Side-chain swaps in a minibinder against a maleylpyruvate isomerase domain protein

The target is a mycothiol-dependent maleylpyruvate isomerase metal-binding domain-containing protein from Actinomycetota: MDSVTALERAYESMRNATADLGPAQMTAPSQCDGWDVKTLLNHVFGVGWMFTLVNQGQALGEDSGDVVGTDPALACREVAAANIAAWKIDGAFDGDRTYPFGSFPAPRALLINVGEIAVHAWDVAKSTGQDASIDSGVAALLWDFYNSLPLEAFREHGAFGPVVPVPESAPVADRVLGLIGFQPLAVRAA

The starting design is a minibinder of 66 residues: SFEEDKKEIEEFIKELKENGDYSPESMSELISKLRELLKKYPGEGFKARFLITQVFYARFIFLFLN

Structure prediction before any mutation:
């Protein structure tokens, strides 16, 4: 699966997870310790806008507060359309992409973008009592990407949690989540 | 206040950068401070979006650059 198709599928999962969220679900705890769903969505949609602006050659603004607002479904559709389109422009995969925190080759930046959307879409769904999964093609791409990283150093620095055991016979999506420290096998009550 | 406690975390980040301190212990303390901020002020976490993003991506950069 190419990485732009993976981003499209990750955003489809996020759209489904945000379509019918109510105020009580927005205050629910997420799978990221200390984050409520509103904080998680502001983080992930902010990330989507960051990748968009960098690909457009535009300056990143200051923290503009709430990018989710009162309509999470609309906010998701807007950032998804812009973020996906920004990877389809001519030269989108050429050279490096520079962020406040460093520079990465464009293909690697896209993989980081895909992982953010896909994993947090799973998180929103799980944290709000919905069916939570990652598309199998997206999960296969993320499995290869995450296993290319210095995972023990990432865990030592808190980027990923401790490995959560998942059977080798489980779907690759569950194995990806366990690899980076999320519990795929327990359903969180809403 | 939320803004005062958020500013204290921003100053902690500045101190770590000035000292070149990217140790696992200091990164774990930074993450703990962020969690405590978010837990102390329920519903205000969205106001720390840029700070959260800095902490998240700083961990990637430190590992890739070092």

The site combines several kinds of target surface. Helices contribute N42, H43, E116 and H120, loops carry D33 to D36 and D63 to V67, and the aromatic rings of F101, F104 and F154 lie toward a stretch running from H157 to F160. The binder meets this site mainly with its second and third helices. All structures and binding effects described here are computed rather than measured, and they may be mistaken. Each candidate is made from the running best, initially the starting design, and is compared with it.

The first candidate, I61V, leaves predicted binding about the same. On the binder's third helix, I61 rests against target F101 and G102, while the shorter valine reaches only F101. The extra carbon seems to add little, and the starting design stays in place.

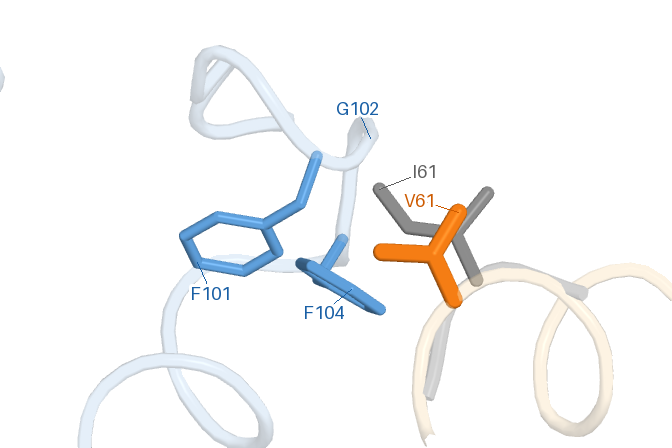
The I61V swap beside target F101, G102 and F104, with the old side chain in gray, the new one in orange and target residues in blue. Only one of the repeated predictions is pictured each time, with dashes for its possible hydrogen bonds; the text follows the consensus of the predictions, so the two can differ.

R49L is predicted to impair binding severely. Binder R49, also on the third helix, lies along target N42 and V67 and forms hydrogen bonds to S64 and the backbone of G65. A leucine side chain cannot donate hydrogen bonds, which may be why this candidate has no reliable placement on the target. It is discarded.

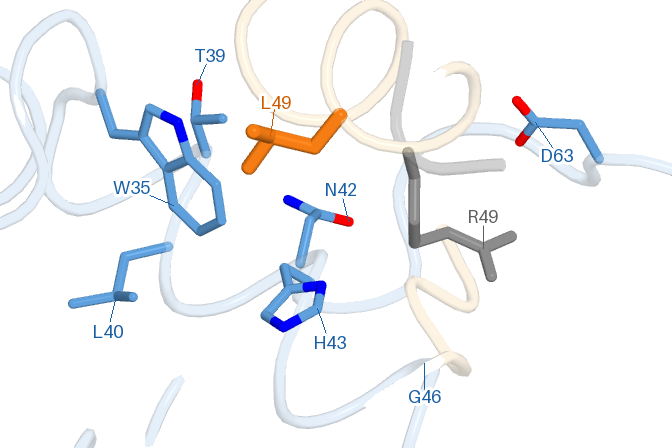
R49L laid onto the earlier design's pose, near target T39, N42, H43 and D63.

With F46L, the modelled interface deteriorates sharply. The ring of binder F46, a turn earlier in the same helix, sits against target K38, N42 and D66. The leucine version cannot be positioned with confidence, suggesting that these polar residues are better covered by a broad, flat ring than by a smaller branched group. F46 stays.

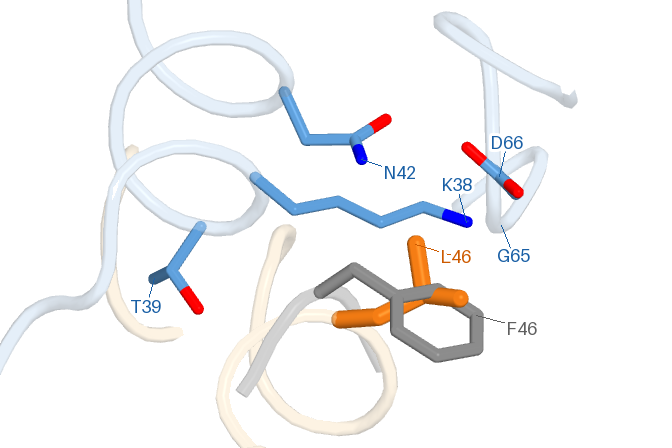
The F46L swap among target K38, T39, N42, G65 and D66.

Shortening a second-helix residue, L38V, is expected to hurt. Binder L38 leans on target G34 and W35, which valine only grazes. The shorter reach probably loosens this nonpolar contact, and leucine is retained.

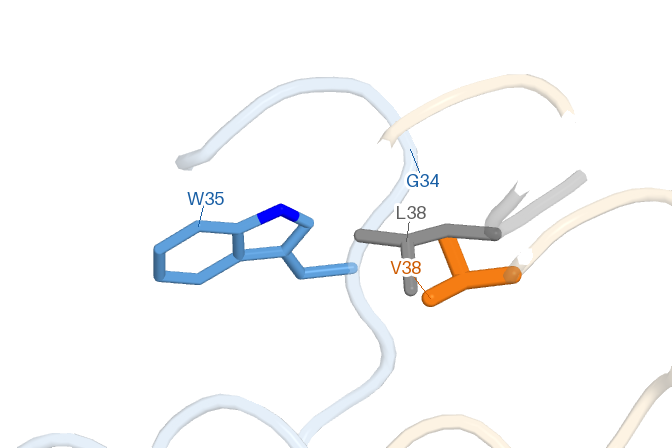
The L38V swap next to target G34 and W35.

A candidate combining R49T, I61V and L63Y is predicted to impair binding and is dropped. Its position on the target is uncertain, so nothing can be said about what replaces the hydrogen bonds of binder R49 or the contacts of binder L63 with target A153, F154 and H157. The earlier result with leucine makes the removal of R49 a plausible cause, but the swaps are not separated here.

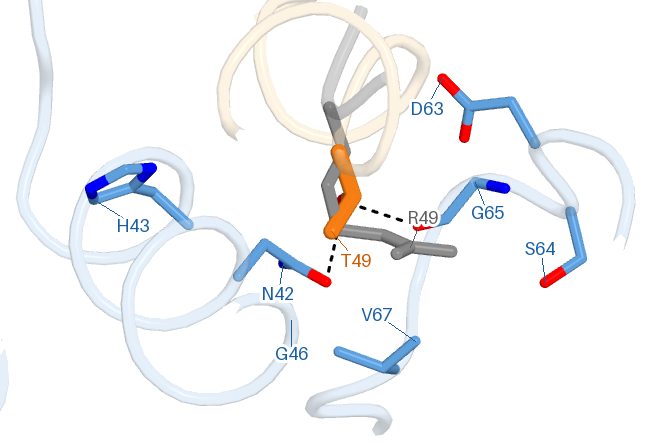
The R49T swap near target N42, D63, S64, G65 and V67.

M27L makes no appreciable difference to predicted binding. Both side chains touch target H157 from the binder's second helix. Elsewhere, binder Y57, F60 and V61's counterpart I61 gain contact with target E116, I112 and F104 respectively, while binder Y22 loses its backbone hydrogen bond to H157 and binder F64 leaves F154. These shifts may offset one another, and the swap is not adopted.

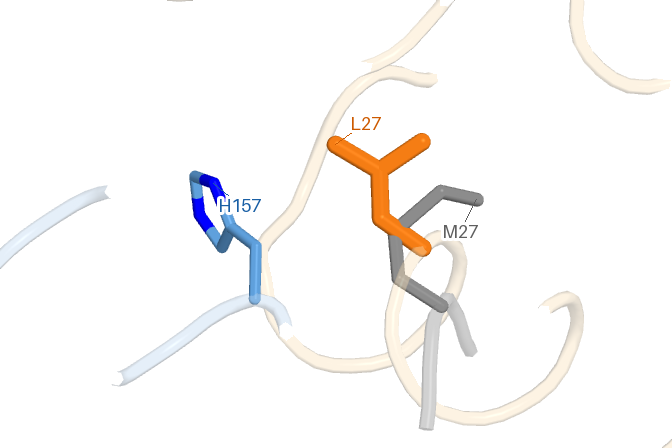
The M27L swap beside target H157.

Introducing a charge with L63E is expected to hurt badly. Binder L63, near the end of the third helix, nestles against target A153, F154 and H157, whereas the glutamate candidate finds no dependable pose. Taking a carboxylate out of water to face a largely nonpolar patch is costly, which is a likely reason. The running best is unchanged.

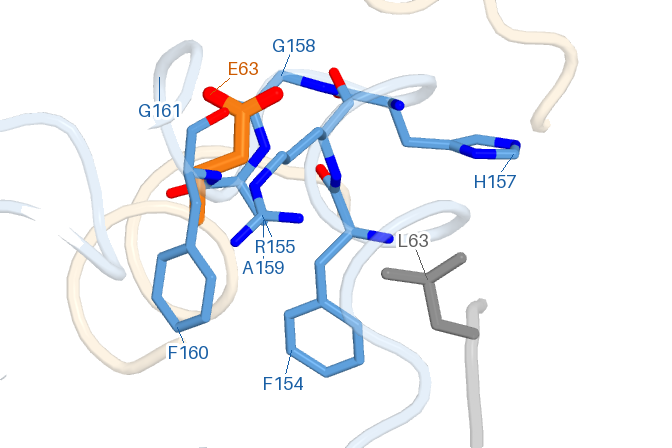
L63E laid onto the earlier design's pose, near target F154, H157, G158 and A159.

After P24K, the modelled interface is neither better nor worse. Lysine on the second helix touches target E156 and H157 just as proline does, without forming a salt bridge to the glutamate. Binder F60 picks up target F101, but the Y22 hydrogen bond and the I61 contact with target G102 disappear. A nearby opposite charge apparently offers no automatic benefit, and proline remains.

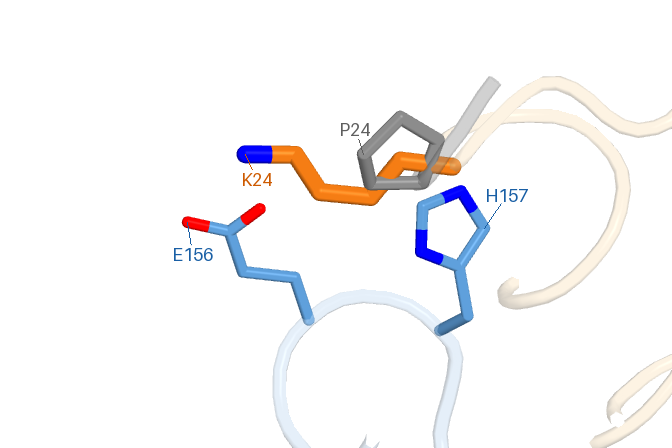
The P24K swap alongside target E156 and H157.

F56K is predicted to improve binding. In the middle of the third helix, binder F56 simply lies against target H43 and E116. Lysine keeps the contact with H43, forms hydrogen bonds to H43 and H120, and makes a salt bridge with E116. Neighbouring binder Y57 also gains a hydrogen bond to E116, while leaving target V47 and M50. Histidines clustered with a glutamate present polar groups that a phenyl ring can only cover, so an amine that pairs with them probably explains the gain. This candidate becomes the running best.

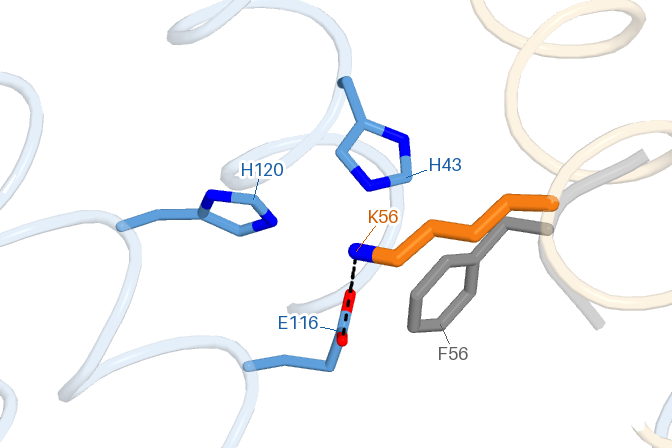
The F56K swap facing target H43, E116 and H120.

The modelled interface improves with F50T. In the running best, binder F50 extends from the third helix onto target E62 and D63. Threonine merely brushes D63, and binder Y57 loses some close contact with target E116. These losses do not explain the gain, although a small polar group may suit an acidic loop better than a large hydrophobic ring does. T50 is carried forward alongside K56.

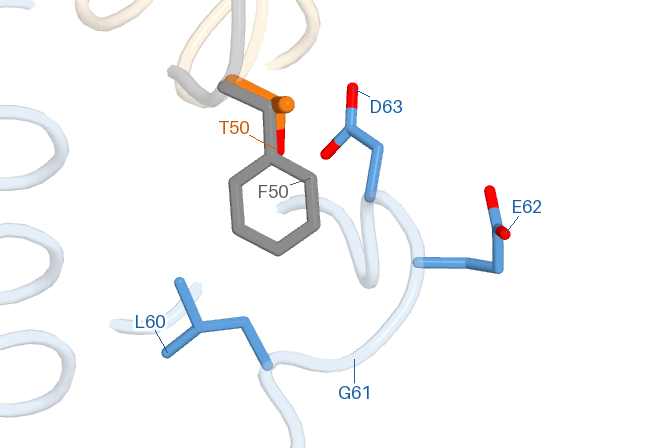
The F50T swap near target L60, G61, E62 and D63.

Q54Y is expected to hurt and is not kept. Neither glutamine nor tyrosine at this third-helix position makes lasting contact with the target, yet binder R49 loses its hydrogen bond to target S64. Any effect is presumably indirect, perhaps a small shift in how the helix sits.

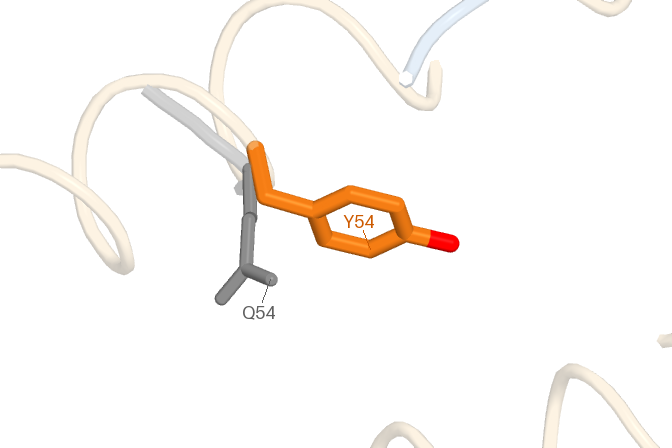
The Q54Y swap, with no target residue close enough to be drawn.

Together, R35M, I61V and L63Y are predicted to improve binding. On the second helix, binder M35 gives up the arginine's salt bridge with target D33 but lies against both D33 and G34. Binder V61 still meets target F101. Binder Y63 rests on target P150 and F154, where leucine touched A153, F154 and H157, and such proline and phenylalanine surfaces generally suit an aromatic ring. Elsewhere, binder T50 gains a hydrogen bond to target D63, binder T53 settles against H43 and binder F60 reaches F160, while binder F64 loses L149 and F154. No single swap can be credited, and all three enter the running best. Since two of them appeared earlier with R49T, suspicion for that loss falls further on the threonine, though the backgrounds differ.

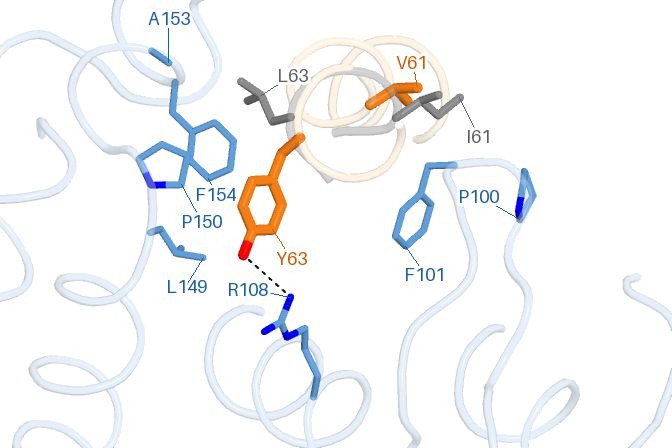
The L63Y and I61V swaps near target F101, L149, P150, A153 and F154.

The combination of L38V, F46A and F62Y causes the modelled interface to deteriorate greatly. In the running best, binder L38 lightly touches target G34 and W35, and binder F62 lies against target A153, F154 and H157. Binder F46 covers target K38, N42 and D66, with a backbone hydrogen bond to T39. The candidate has no trustworthy pose and is set aside. Both L38V and the removal of the F46 ring were unfavourable alone, so either could contribute.

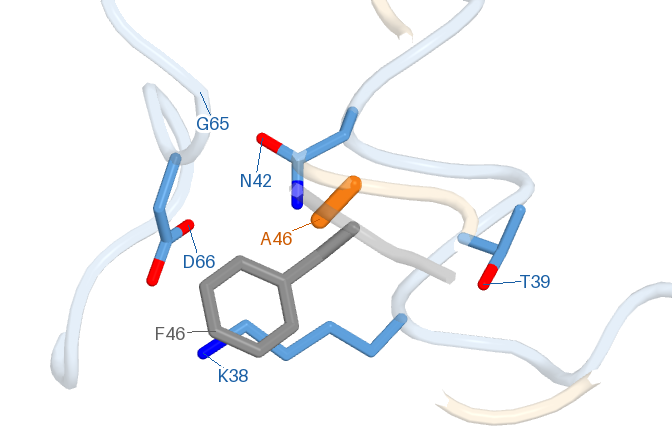
The F46A swap among target K38, T39, N42, G65 and D66.

Another combination, F46A with R59I and F62Y, is expected to hurt heavily. Binder R59 runs from the third helix along target H157, G158 and A159 and donates a hydrogen bond to the G158 backbone, which an isoleucine side chain cannot do. Where this candidate sits is unclear, and it is not adopted. Losing the F46 ring might account for the result, so the separate effects of R59I and F62Y remain unknown.

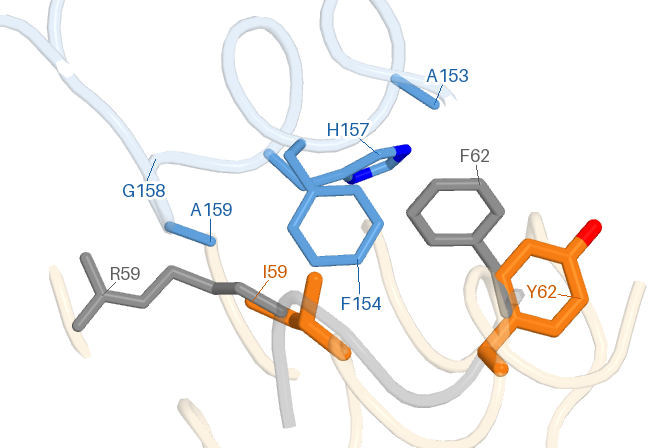
The R59I and F62Y swaps beside target A153, F154, H157, G158 and A159.

Adding a hydroxyl with F64Y is predicted to impair binding. Either ring touches target F104 from the end of the third helix, while binder R59 loses contact with target H157 in the tyrosine version. The hydroxyl gains no hydrogen bond to the target and may be awkward in these mostly nonpolar surroundings, though the contacts give no firm explanation. F64 is retained.

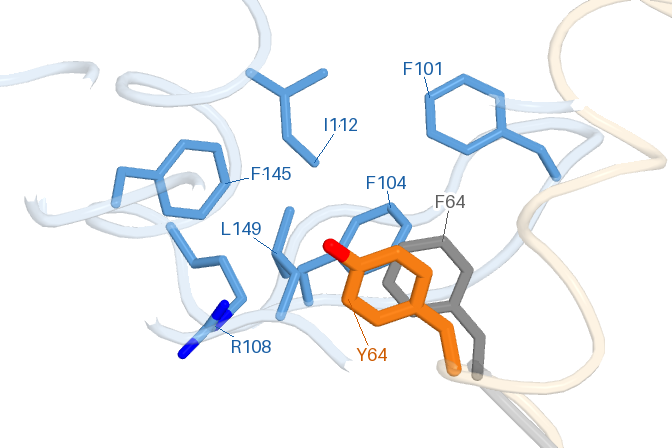
The F64Y swap near target F101, F104, R108, I112 and L149.

L38M is expected to hurt considerably. Binder L38 only skims target G34 and W35, and methionine skims G34 and T39 instead, while binder T53 loses close contact with target H43. Such light contacts do not account for so large a loss. Because the shorter valine also fares worse, the particular shape of leucine may matter, perhaps in seating the binder's helices. Leucine stays.

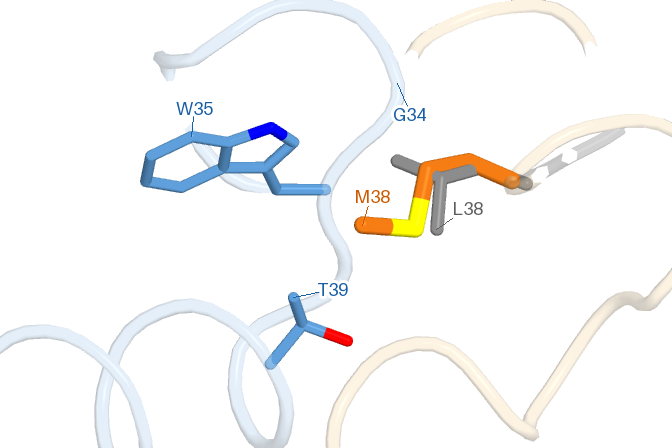
The L38M swap next to target G34, W35 and T39.

With R49H, the modelled interface deteriorates. Binder R49 by now forms a salt bridge with target D63, in addition to touching N42 and V67 and bonding to the G65 backbone. Histidine preserves the N42 contact and the G65 hydrogen bond but loses D63 and V67. Amid gains and losses elsewhere, binder T53 and K56 both sit less closely against target H43. Like leucine and threonine, histidine lacks arginine's reach and dependable positive charge, which this loop appears to favour. R49 remains.

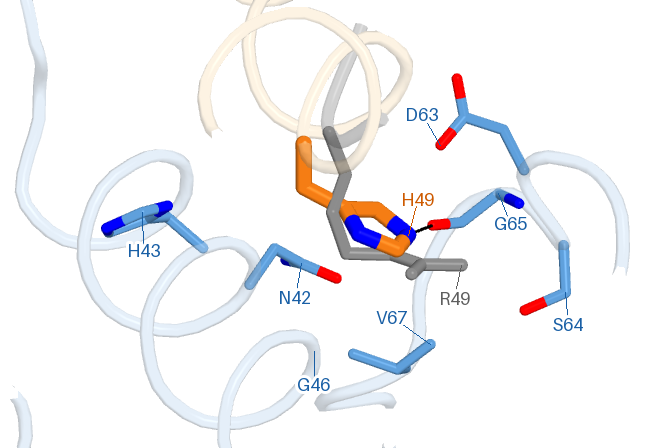
The R49H swap near target N42, D63, S64, G65 and V67.

T53H is predicted to impair binding. Binder T53, on the third helix, touches target H43 and forms a hydrogen bond with it. Histidine does both, adds a hydrogen bond to the H43 backbone and reaches target G46 and V47, while binder R49 draws closer to target D63. These added contacts do not explain the loss, though a bulkier ring could be crowded against the target helix. Threonine is kept.

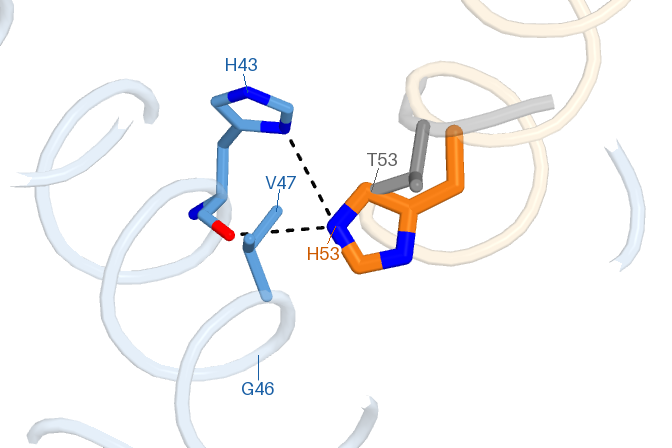
The T53H swap against target H43, G46 and V47.

The best design overall carries R35M, F50T, F56K, I61V and L63Y. Its interface is modelled with confidence, and its predicted binding is far better than that of the starting design.

Its sequence is: SFEEDKKEIEEFIKELKENGDYSPESMSELISKLMELLKKYPGEGFKARTLITQVKYARFVFYFLN

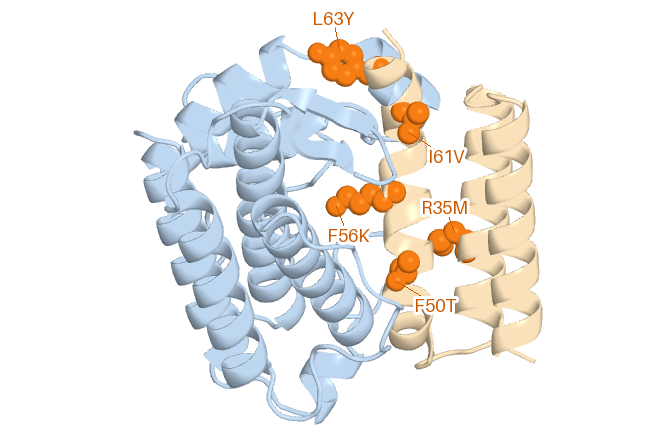
The whole final complex, with the target in pale blue, the binder in pale orange and the side chains that differ from the start as orange spheres.

For this target, the predictions favour a binder whose third helix carries most of the interface, with polar side chains toward its middle and aromatic ones near its ends. Binder position 46 prefers a broad ring over target K38, N42 and D66, and position 49 a long, positively charged hydrogen-bond donor for the loop bearing target D63 and G65. Threonine suits binder positions 50 and 53, facing target D63 and H43. At position 56, lysine is favoured over phenylalanine for the target's cluster of H43, E116 and H120.

Farther along, binder Y57 and F60 to F64 cover the surface around target F101, F104, P150, F154 and F160, while binder R59 bonds to the target's G158 backbone, although Y57, R59, F60 and F62 are never tested in isolation. Binder positions 24, 27 and 61 tolerate the alternatives tried, whereas position 38 prefers leucine despite its light contact. The predictions argue against shrinking binder F46, replacing R49, placing an acid at position 63, adding a hydroxyl at 64, or introducing the larger rings tried at 53 and 54. Matching each side chain to the local chemistry appears to count for more than adding contacts.